User: How does this starting minibinder sit on its target, a 4Fe-4S Wbl-type domain-containing protein from Aeromicrobium sp. Root495?

Target: MGWQVIRTETCVLLTCDDCSEAAPFLEDMGTAHWPSLEAAVEDLVTGVDEELRWTITEGLQVCDRCTLKRRCKIDGHDWEGWWAYPRDPAQWMRVCRTCGESEQSASEPPVAEQEVPR

Starting binder: MEEEIRKILREKMEKLFEGLLKINPELSDFEIVKILNLAFFYISRFAKRHGISEEIVKEVMRELAKELEKVDDELVDLVEAFLFREVKN

Computed backbone of the complex, before any changes:
């Protein structure tokens, strides 16, 4: 503070081509930035578990959530069973275990996917 | 480092509740659960990215629920019902 030297640094910021969200780092830091693309790839791809990886290829950068959504569009969703809303059992929801996409129904789903009766 | 991440997790959950408290009078449980699903998808992945177990995420939520129950016990009940939901396959 009061150091009087203005310096310029080059950094890489990544945004998702599908959802436009910037790569988060910590909530209080906001958008993550890196000194190079190679450092970003290490943090977002090679240094993380498969389910948390961004997809970064030539001309395409897609965040981990959208990577999973793209995969589900190809492979189909891995739906959990249906869950009835506790205070409105006419309303039902299920969530994809892979990508977190939700599906809702305002009518009773098929018995086989409904929670086992009492 | 774990304590720092727990504090951030709590802050994320507090912000979620603050937002819901402002808008929930106009939202159905259906709409609230859709917001919860998206919010907790990101909260859980944030925790996992930092090596924090799902058990710790649930523990932080239980601690916050005790404090917010007196503010809006119906909202807290819905959030807990969602987060701790069990579906049978």
């Amino acid at each position: 503070m009061g150091w009087q030297v203005i310096r310029t640094e080059t950094c890489v910021l990544l945004t998702c081509d599908d959802c436009s969200e910037a790569a988060p780092f910590l909530e209080d830091m906001g958008t993550a930035h890196w000194p190079s693309l190679e450092a970003a790839v290490e943090d977002l791809v090679t240094g993380v578990d498969e389910e948390l990886r961004w997809t970064i290829t030539e001309g395409l950068q897609v965040c981990d959530r959208c990577t999973l959504k793209r995969r589900c569009k190809i492979d189909g969703h891995d739906w959990e069973g249906w869950w009835a809303y506790p205070r409105d059992p006419a309303q039902w929801m299920r969530v994809c275990r892979t990508c977190g996409e939700s599906e809702q129904s305002a009518s009773e789903p098929p018995v086989a996917e409904q929670e086992v009766p009492r | 480092m774990e304590e720092e991440i727990r504090k951030i997790l709590r802050e994320k959950m507090e912000k979620l509740f603050e937002g819901l408290l402002k808008i929930n009078p106009e939202l159905s449980d259906f709409e609230i659960v859709k917001i919860l699903n998206l919010a907790f998808f990101y909260i859980s992945r944030f925790a996992k990215r930092h090596g924090i177990s799902e058990e710790i995420v649930k523990e932080v939520m239980r601690e916050l629920a005790k404090e917010l129950e007196k503010v809006d016990d119906e909202l807290v009940d819905l959030v807990e019902a969602f987060l701790f939901r069990e579906v049978k396959n």

Expert: The structures are models, so every effect on binding is a prediction rather than a measurement. The binder's helix 2 supplies most of the interface. Its Phe30 and Val33 lie against an aromatic patch around the target's Trp83 and Tyr85, while its Phe41, Arg45 and Lys48 meet the target's Arg65, Asp64 and Glu51, respectively. Helix 4 and the tail reach the target's Glu80 to Arg87 stretch.

User: What do the binder mutations Asn37His and Lys48Leu do?

Expert: Together they bring a large predicted loss. Asn37 normally touches the target's Val95 and hydrogen-bonds to its Gly100 backbone, while Lys48 forms a salt bridge with its Glu51. Leucine cannot pair with that charge, but this design has no reliable placement, so neither mutation can be singled out.

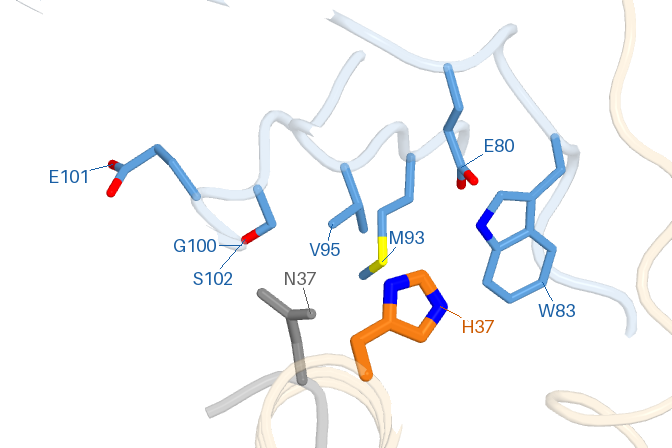
Asn37His near the target's Val95 and Gly100, with the old side chain gray, the new one orange and target residues blue. Each close-up shows one of several predicted models, with close polar atoms joined by dashes; the description keeps to bonds found in a majority of the models.

User: And Val33Arg with Glu74Tyr?

Expert: This pair is expected to hurt badly. Val33 nestles among the target's Trp83, Tyr85 and Met93, and Glu74 pairs with its Arg87. A long, charged arginine may suit that hydrophobic patch poorly, though the models settle on no convincing arrangement to show it.

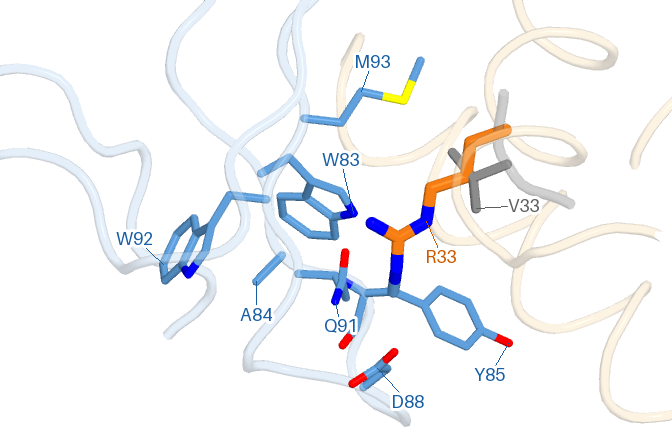
Val33Arg beside the target's Trp83, Tyr85 and Met93.

User: What about Lys48Glu with Arg49Leu?

Expert: They are predicted to be damaging. Arg49 only grazes the target, whereas Lys48 pairs with the target's Glu51, which a glutamate could repel. That remains an inference, since the new binding geometry is uncertain.

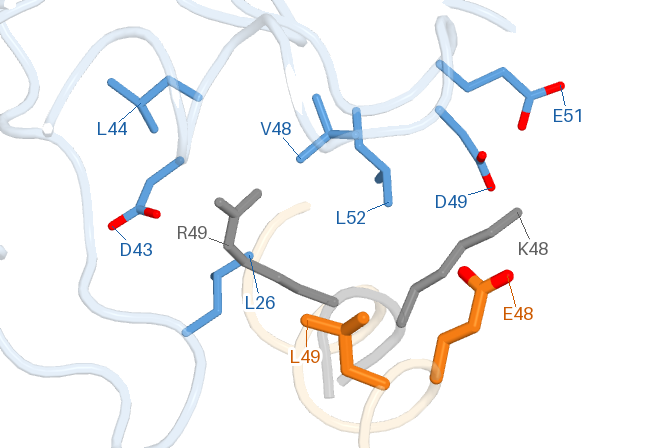
Lys48Glu and Arg49Leu near the target's Val48, Glu51 and Leu52.

User: How does Val33Leu fare alone?

Expert: It gives a predicted loss. Leucine touches the same target residues as valine, but the binder's Asp29 trades its salt bridge with the target's Arg87 for a hydrogen bond to Tyr85, and the binder's Phe30 leaves that tyrosine. The extra bulk may disturb a close fit.

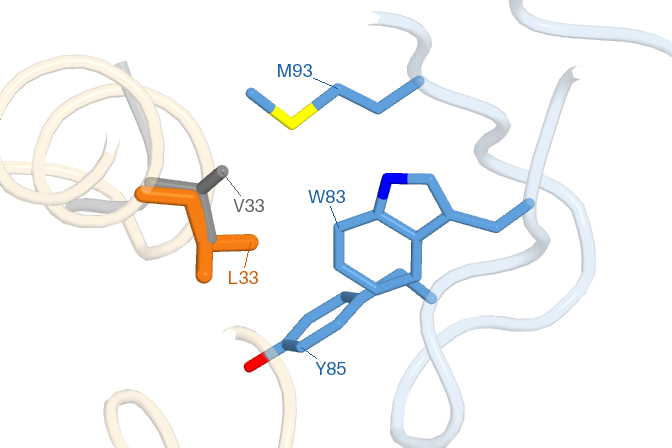
Val33Leu against the target's Trp83, Tyr85 and Met93.

User: What happens with Glu74Gln and Val87Phe?

Expert: The combination is expected to hurt. Gln74 still touches the target's Arg87 but cannot form a salt bridge. Phe87 reaches the target's Trp83 instead of Trp82, and the binder's Phe82 loses Trp83 and Met93. Either the missing charge or the crowding could be responsible.

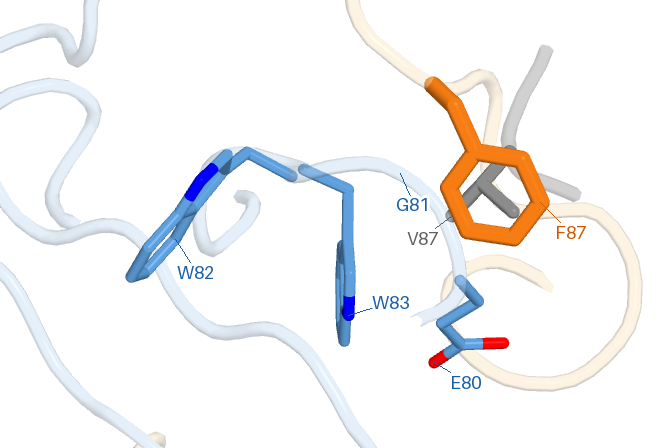
Val87Phe beside the target's Glu80, Gly81, Trp82 and Trp83.

User: And Leu38Asp, on helix 2?

Expert: It is predicted to be advantageous, and this becomes the working design. Leucine rests against the target's Arg65, while aspartate hardly reaches it. A negative charge may suit that positive neighbor, but no salt bridge appears, so the contacts leave the gain unexplained.

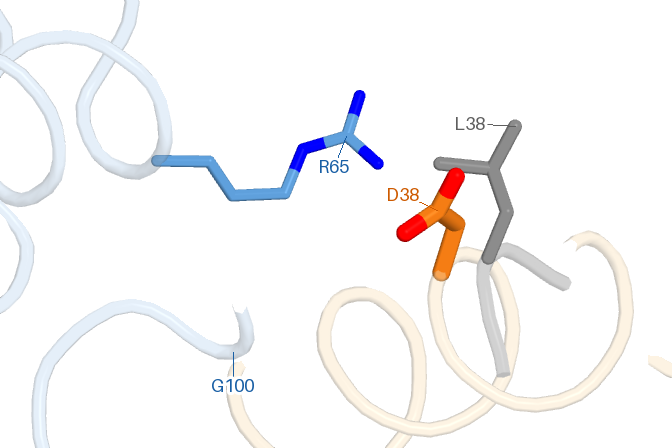
Leu38Asp near the target's Arg65 and Gly100.

User: What do Arg49Lys and Arg85Ala do on top of that?

Expert: The result is a large predicted loss. Position 49 exchanges a hydrogen bond to the target's Asp43 backbone for a salt bridge with its Glu27. Ala85 stays against the target's Glu80 and Trp83 but forfeits the salt bridge to Glu80. That may deprive the tail of an anchor, although the mutations are not separated.

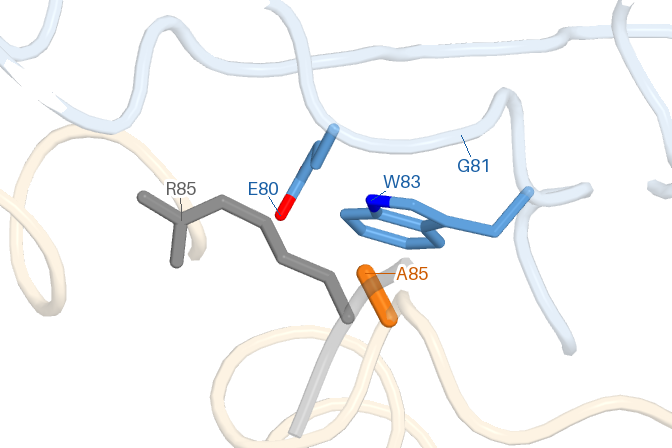
Arg85Ala near the target's Glu80 and Trp83, with the old binder laid onto the new pose.

User: How about Glu4Arg with Arg45Met?

Expert: They are expected to help, and both join Asp38 in the working design. Glu4 has no steady partner, whereas Arg4 hydrogen-bonds to the target's Glu27 backbone. Further along helix 1, Ile8 and Lys12 gain contact with the target's Met29.

Met45 gives up arginine's salt bridge to the target's Asp64 and hydrogen bond to the Glu51 backbone, and lies against Asp64, Arg65 and Leu68. A neutral chain may fit better beside an arginine and a leucine, but the credit belongs to the pair.

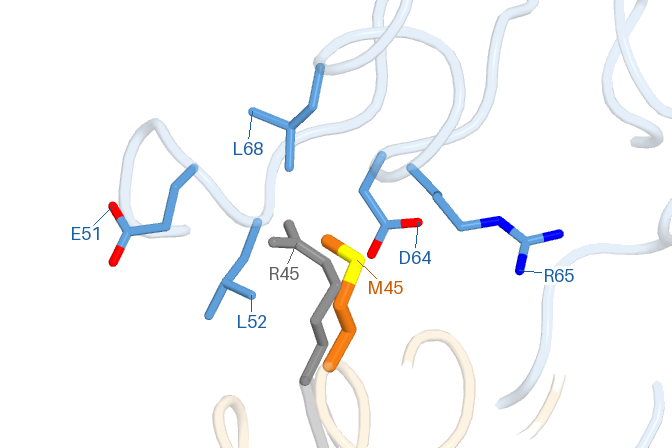
Arg45Met among the target's Leu52, Asp64, Arg65 and Leu68.

User: What does Phe30Trp change?

Expert: It is predicted to be tolerated, leaving the working design unchanged. Tryptophan keeps the target's Tyr85 and Gln104, adds Met93 and hydrogen-bonds to Gln104. The binder's Glu74 loses its salt bridge, which may offset those additions.

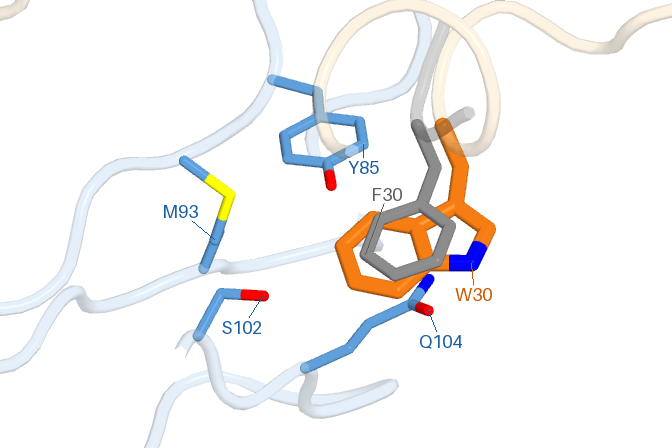
Phe30Trp beside the target's Tyr85, Met93 and Gln104.

User: And Tyr42His?

Expert: The prediction is essentially no change, and Tyr42 stays. Tyrosine lies against the target's Pro24 and Met29, while histidine hydrogen-bonds to its Arg65 instead. The two arrangements seem about equally useful.

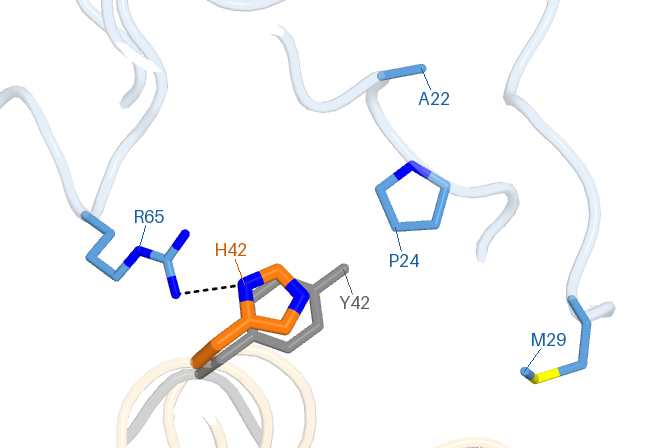
Tyr42His near the target's Pro24, Met29 and Arg65.

User: What comes of Ala81Val with Glu86Ile?

Expert: A predicted loss. The original residues, in helix 4 and the tail, only brush the target around Trp83, and neither replacement finds a steady partner. The binder shifts, bringing its Asp29 near the target's like-charged Asp88 and its Phe30 off Tyr85. The added hydrophobic bulk apparently has nothing to settle against.

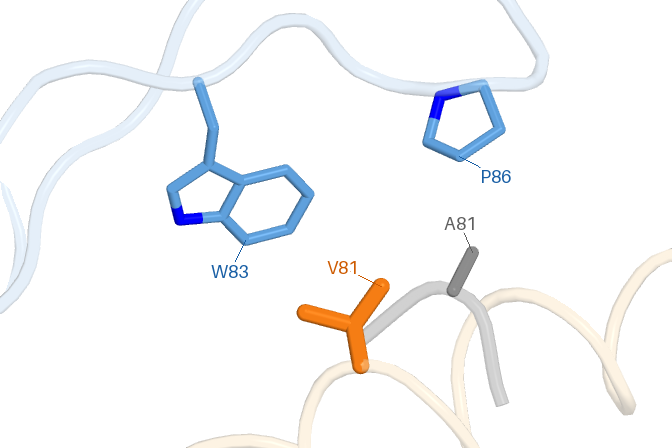
Ala81Val near the target's Trp83 and Pro86.

User: What about Lys48Gln alone?

Expert: It is predicted to be damaging. Glutamine retains contact with the target's Leu52 but loses the salt bridge to Glu51, and several binder residues let go of the target's Met29. This suggests the positive charge matters, consistent with the designs carrying leucine or glutamate here.

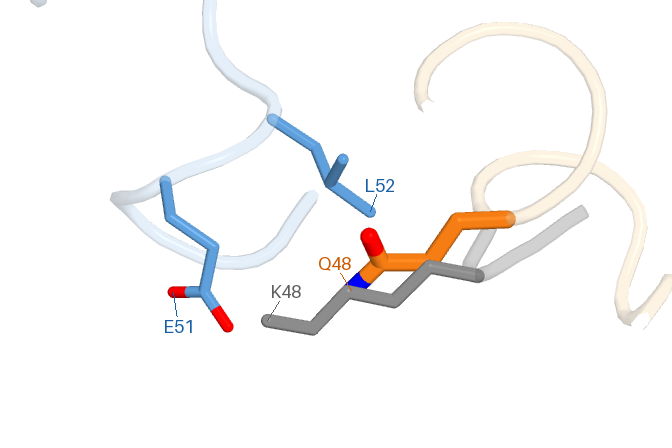
Lys48Gln beside the target's Glu51 and Leu52.

User: How does Asn37Trp do?

Expert: It is expected to hurt. Tryptophan preserves the hydrogen bond to the target's Gly100 backbone and adds contact with Met93, but the binder moves, and its Val33 loses the target's Trp83. A ring may be too bulky here, which would also fit the earlier histidine design.

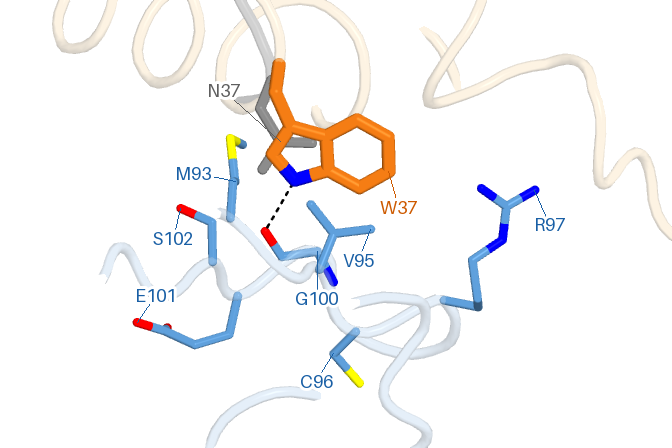
Asn37Trp near the target's Met93, Val95 and Gly100.

User: And Glu86His with Lys88Ile, in the tail?

Expert: These are predicted to be severely damaging. Lys88 pairs backbone to backbone with the target's Trp82, touches Trp92 and forms a salt bridge with Glu108. Ile88 keeps none of this, while His86 moves to the target's Val95 as the binder shifts. Losing the tail's attachment is a plausible cause, though either mutation could trigger it.

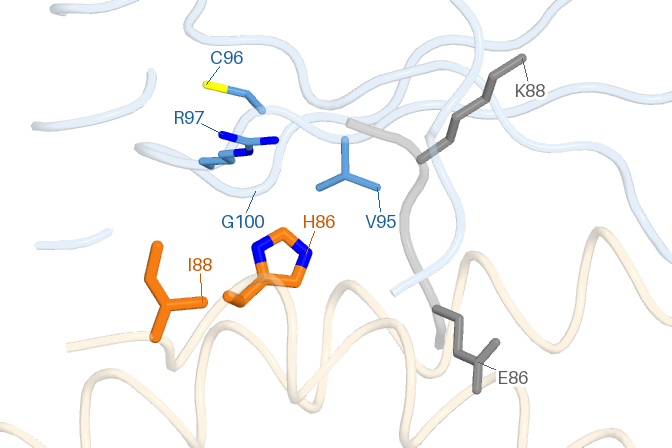
Glu86His and Lys88Ile with the target's Val95, Arg97 and Gly100, the old binder laid onto the new pose.

User: What do Lys12Asn and Phe30Met do?

Expert: They yield a predicted gain, and both enter the working design. Asn12 still touches the target's Met29, without lysine's hydrogen bond to its backbone. Met30 keeps the target's Tyr85 and Gln104, adds Gln91 and hydrogen-bonds to Gln104 through the backbone. Its flexibility may ease the fit, but its contribution is not isolated.

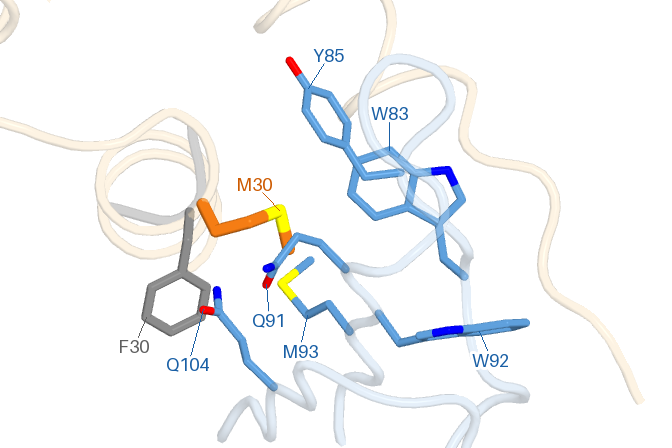
Phe30Met among the target's Tyr85, Gln91 and Gln104.

User: What about Asp77Leu, on helix 4?

Expert: It is predicted to be tolerated, and the working design keeps Asp77. The salt bridge to the target's Arg87 disappears and leucine finds no steady partner, so that charge pair seems dispensable.

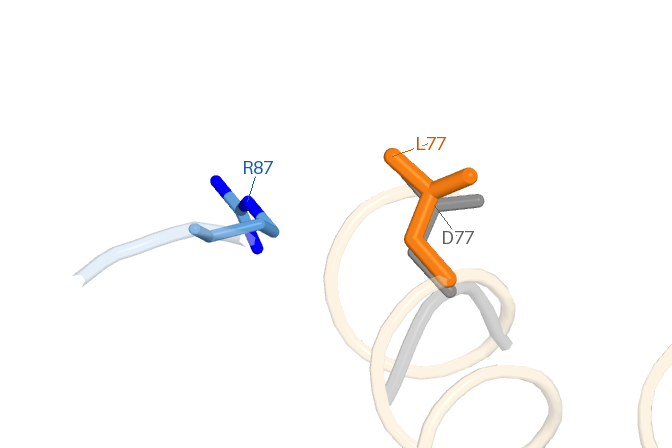
Asp77Leu near the target's Arg87.

User: And Met30Phe with Val33Leu?

Expert: Together they are expected to hurt. Phe30 adds contact with the target's Trp92 and Met93, while Leu33 keeps Trp83 but exchanges Met93 for Tyr85. Leucine alone already gives a predicted loss, so the effect cannot be pinned on restoring phenylalanine.

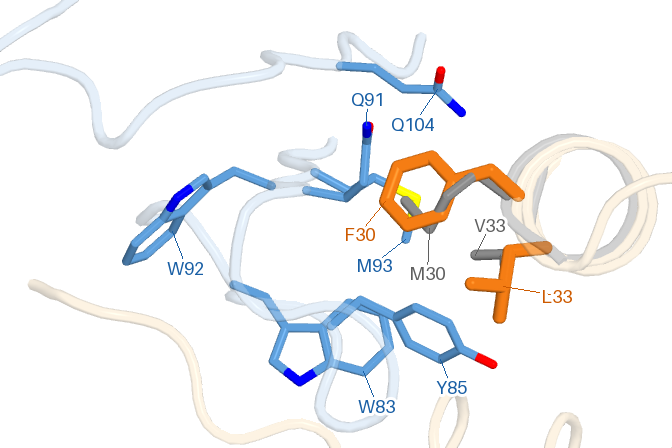
Met30Phe and Val33Leu near the target's Trp83, Tyr85, Trp92 and Met93.

User: Which design comes out best overall?

Expert: The one carrying Glu4Arg, Lys12Asn, Phe30Met, Leu38Asp and Arg45Met. It shows a large predicted gain over the start, with a confidently modeled interface.

Final binder: MEERIRKILRENMEKLFEGLLKINPELSDMEIVKILNDAFFYISMFAKRHGISEEIVKEVMRELAKELEKVDDELVDLVEAFLFREVKN

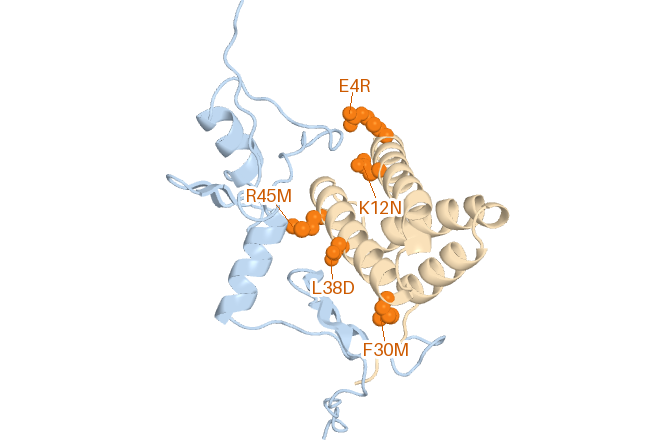
The final complex, with the target pale blue, the binder pale orange and side chains that differ from the start as orange spheres.

User: So what does this target want from a binder?

Expert: The predictions favor a closely fitted helix 2, with compact Val33 against the target's Trp83 and Met93, small polar Asn37 at its Gly100 backbone, and positive Lys48 facing its Glu51. Near the target's Arg65, they favor aspartate over leucine at binder position 38, with Phe41 supplying packing throughout and tyrosine or histidine serving at 42. Position 30 accepts a sizable hydrophobic side chain.

Met45 with Arg4, and Met30 with Asn12, are favored as pairs, with helix 1 resting on the target's Glu27 to Met29 loop. In the tail, the models support keeping Arg85 against the target's Glu80 and Lys88 along its Trp82, though that evidence also comes from paired mutations.

They disfavor extra bulk at 33 or 37, loss of the positive charge at 48, and hydrophobic additions at 81 and 86 together. Extra contacts alone do not ensure a predicted gain, particularly when they displace the rest of the interface.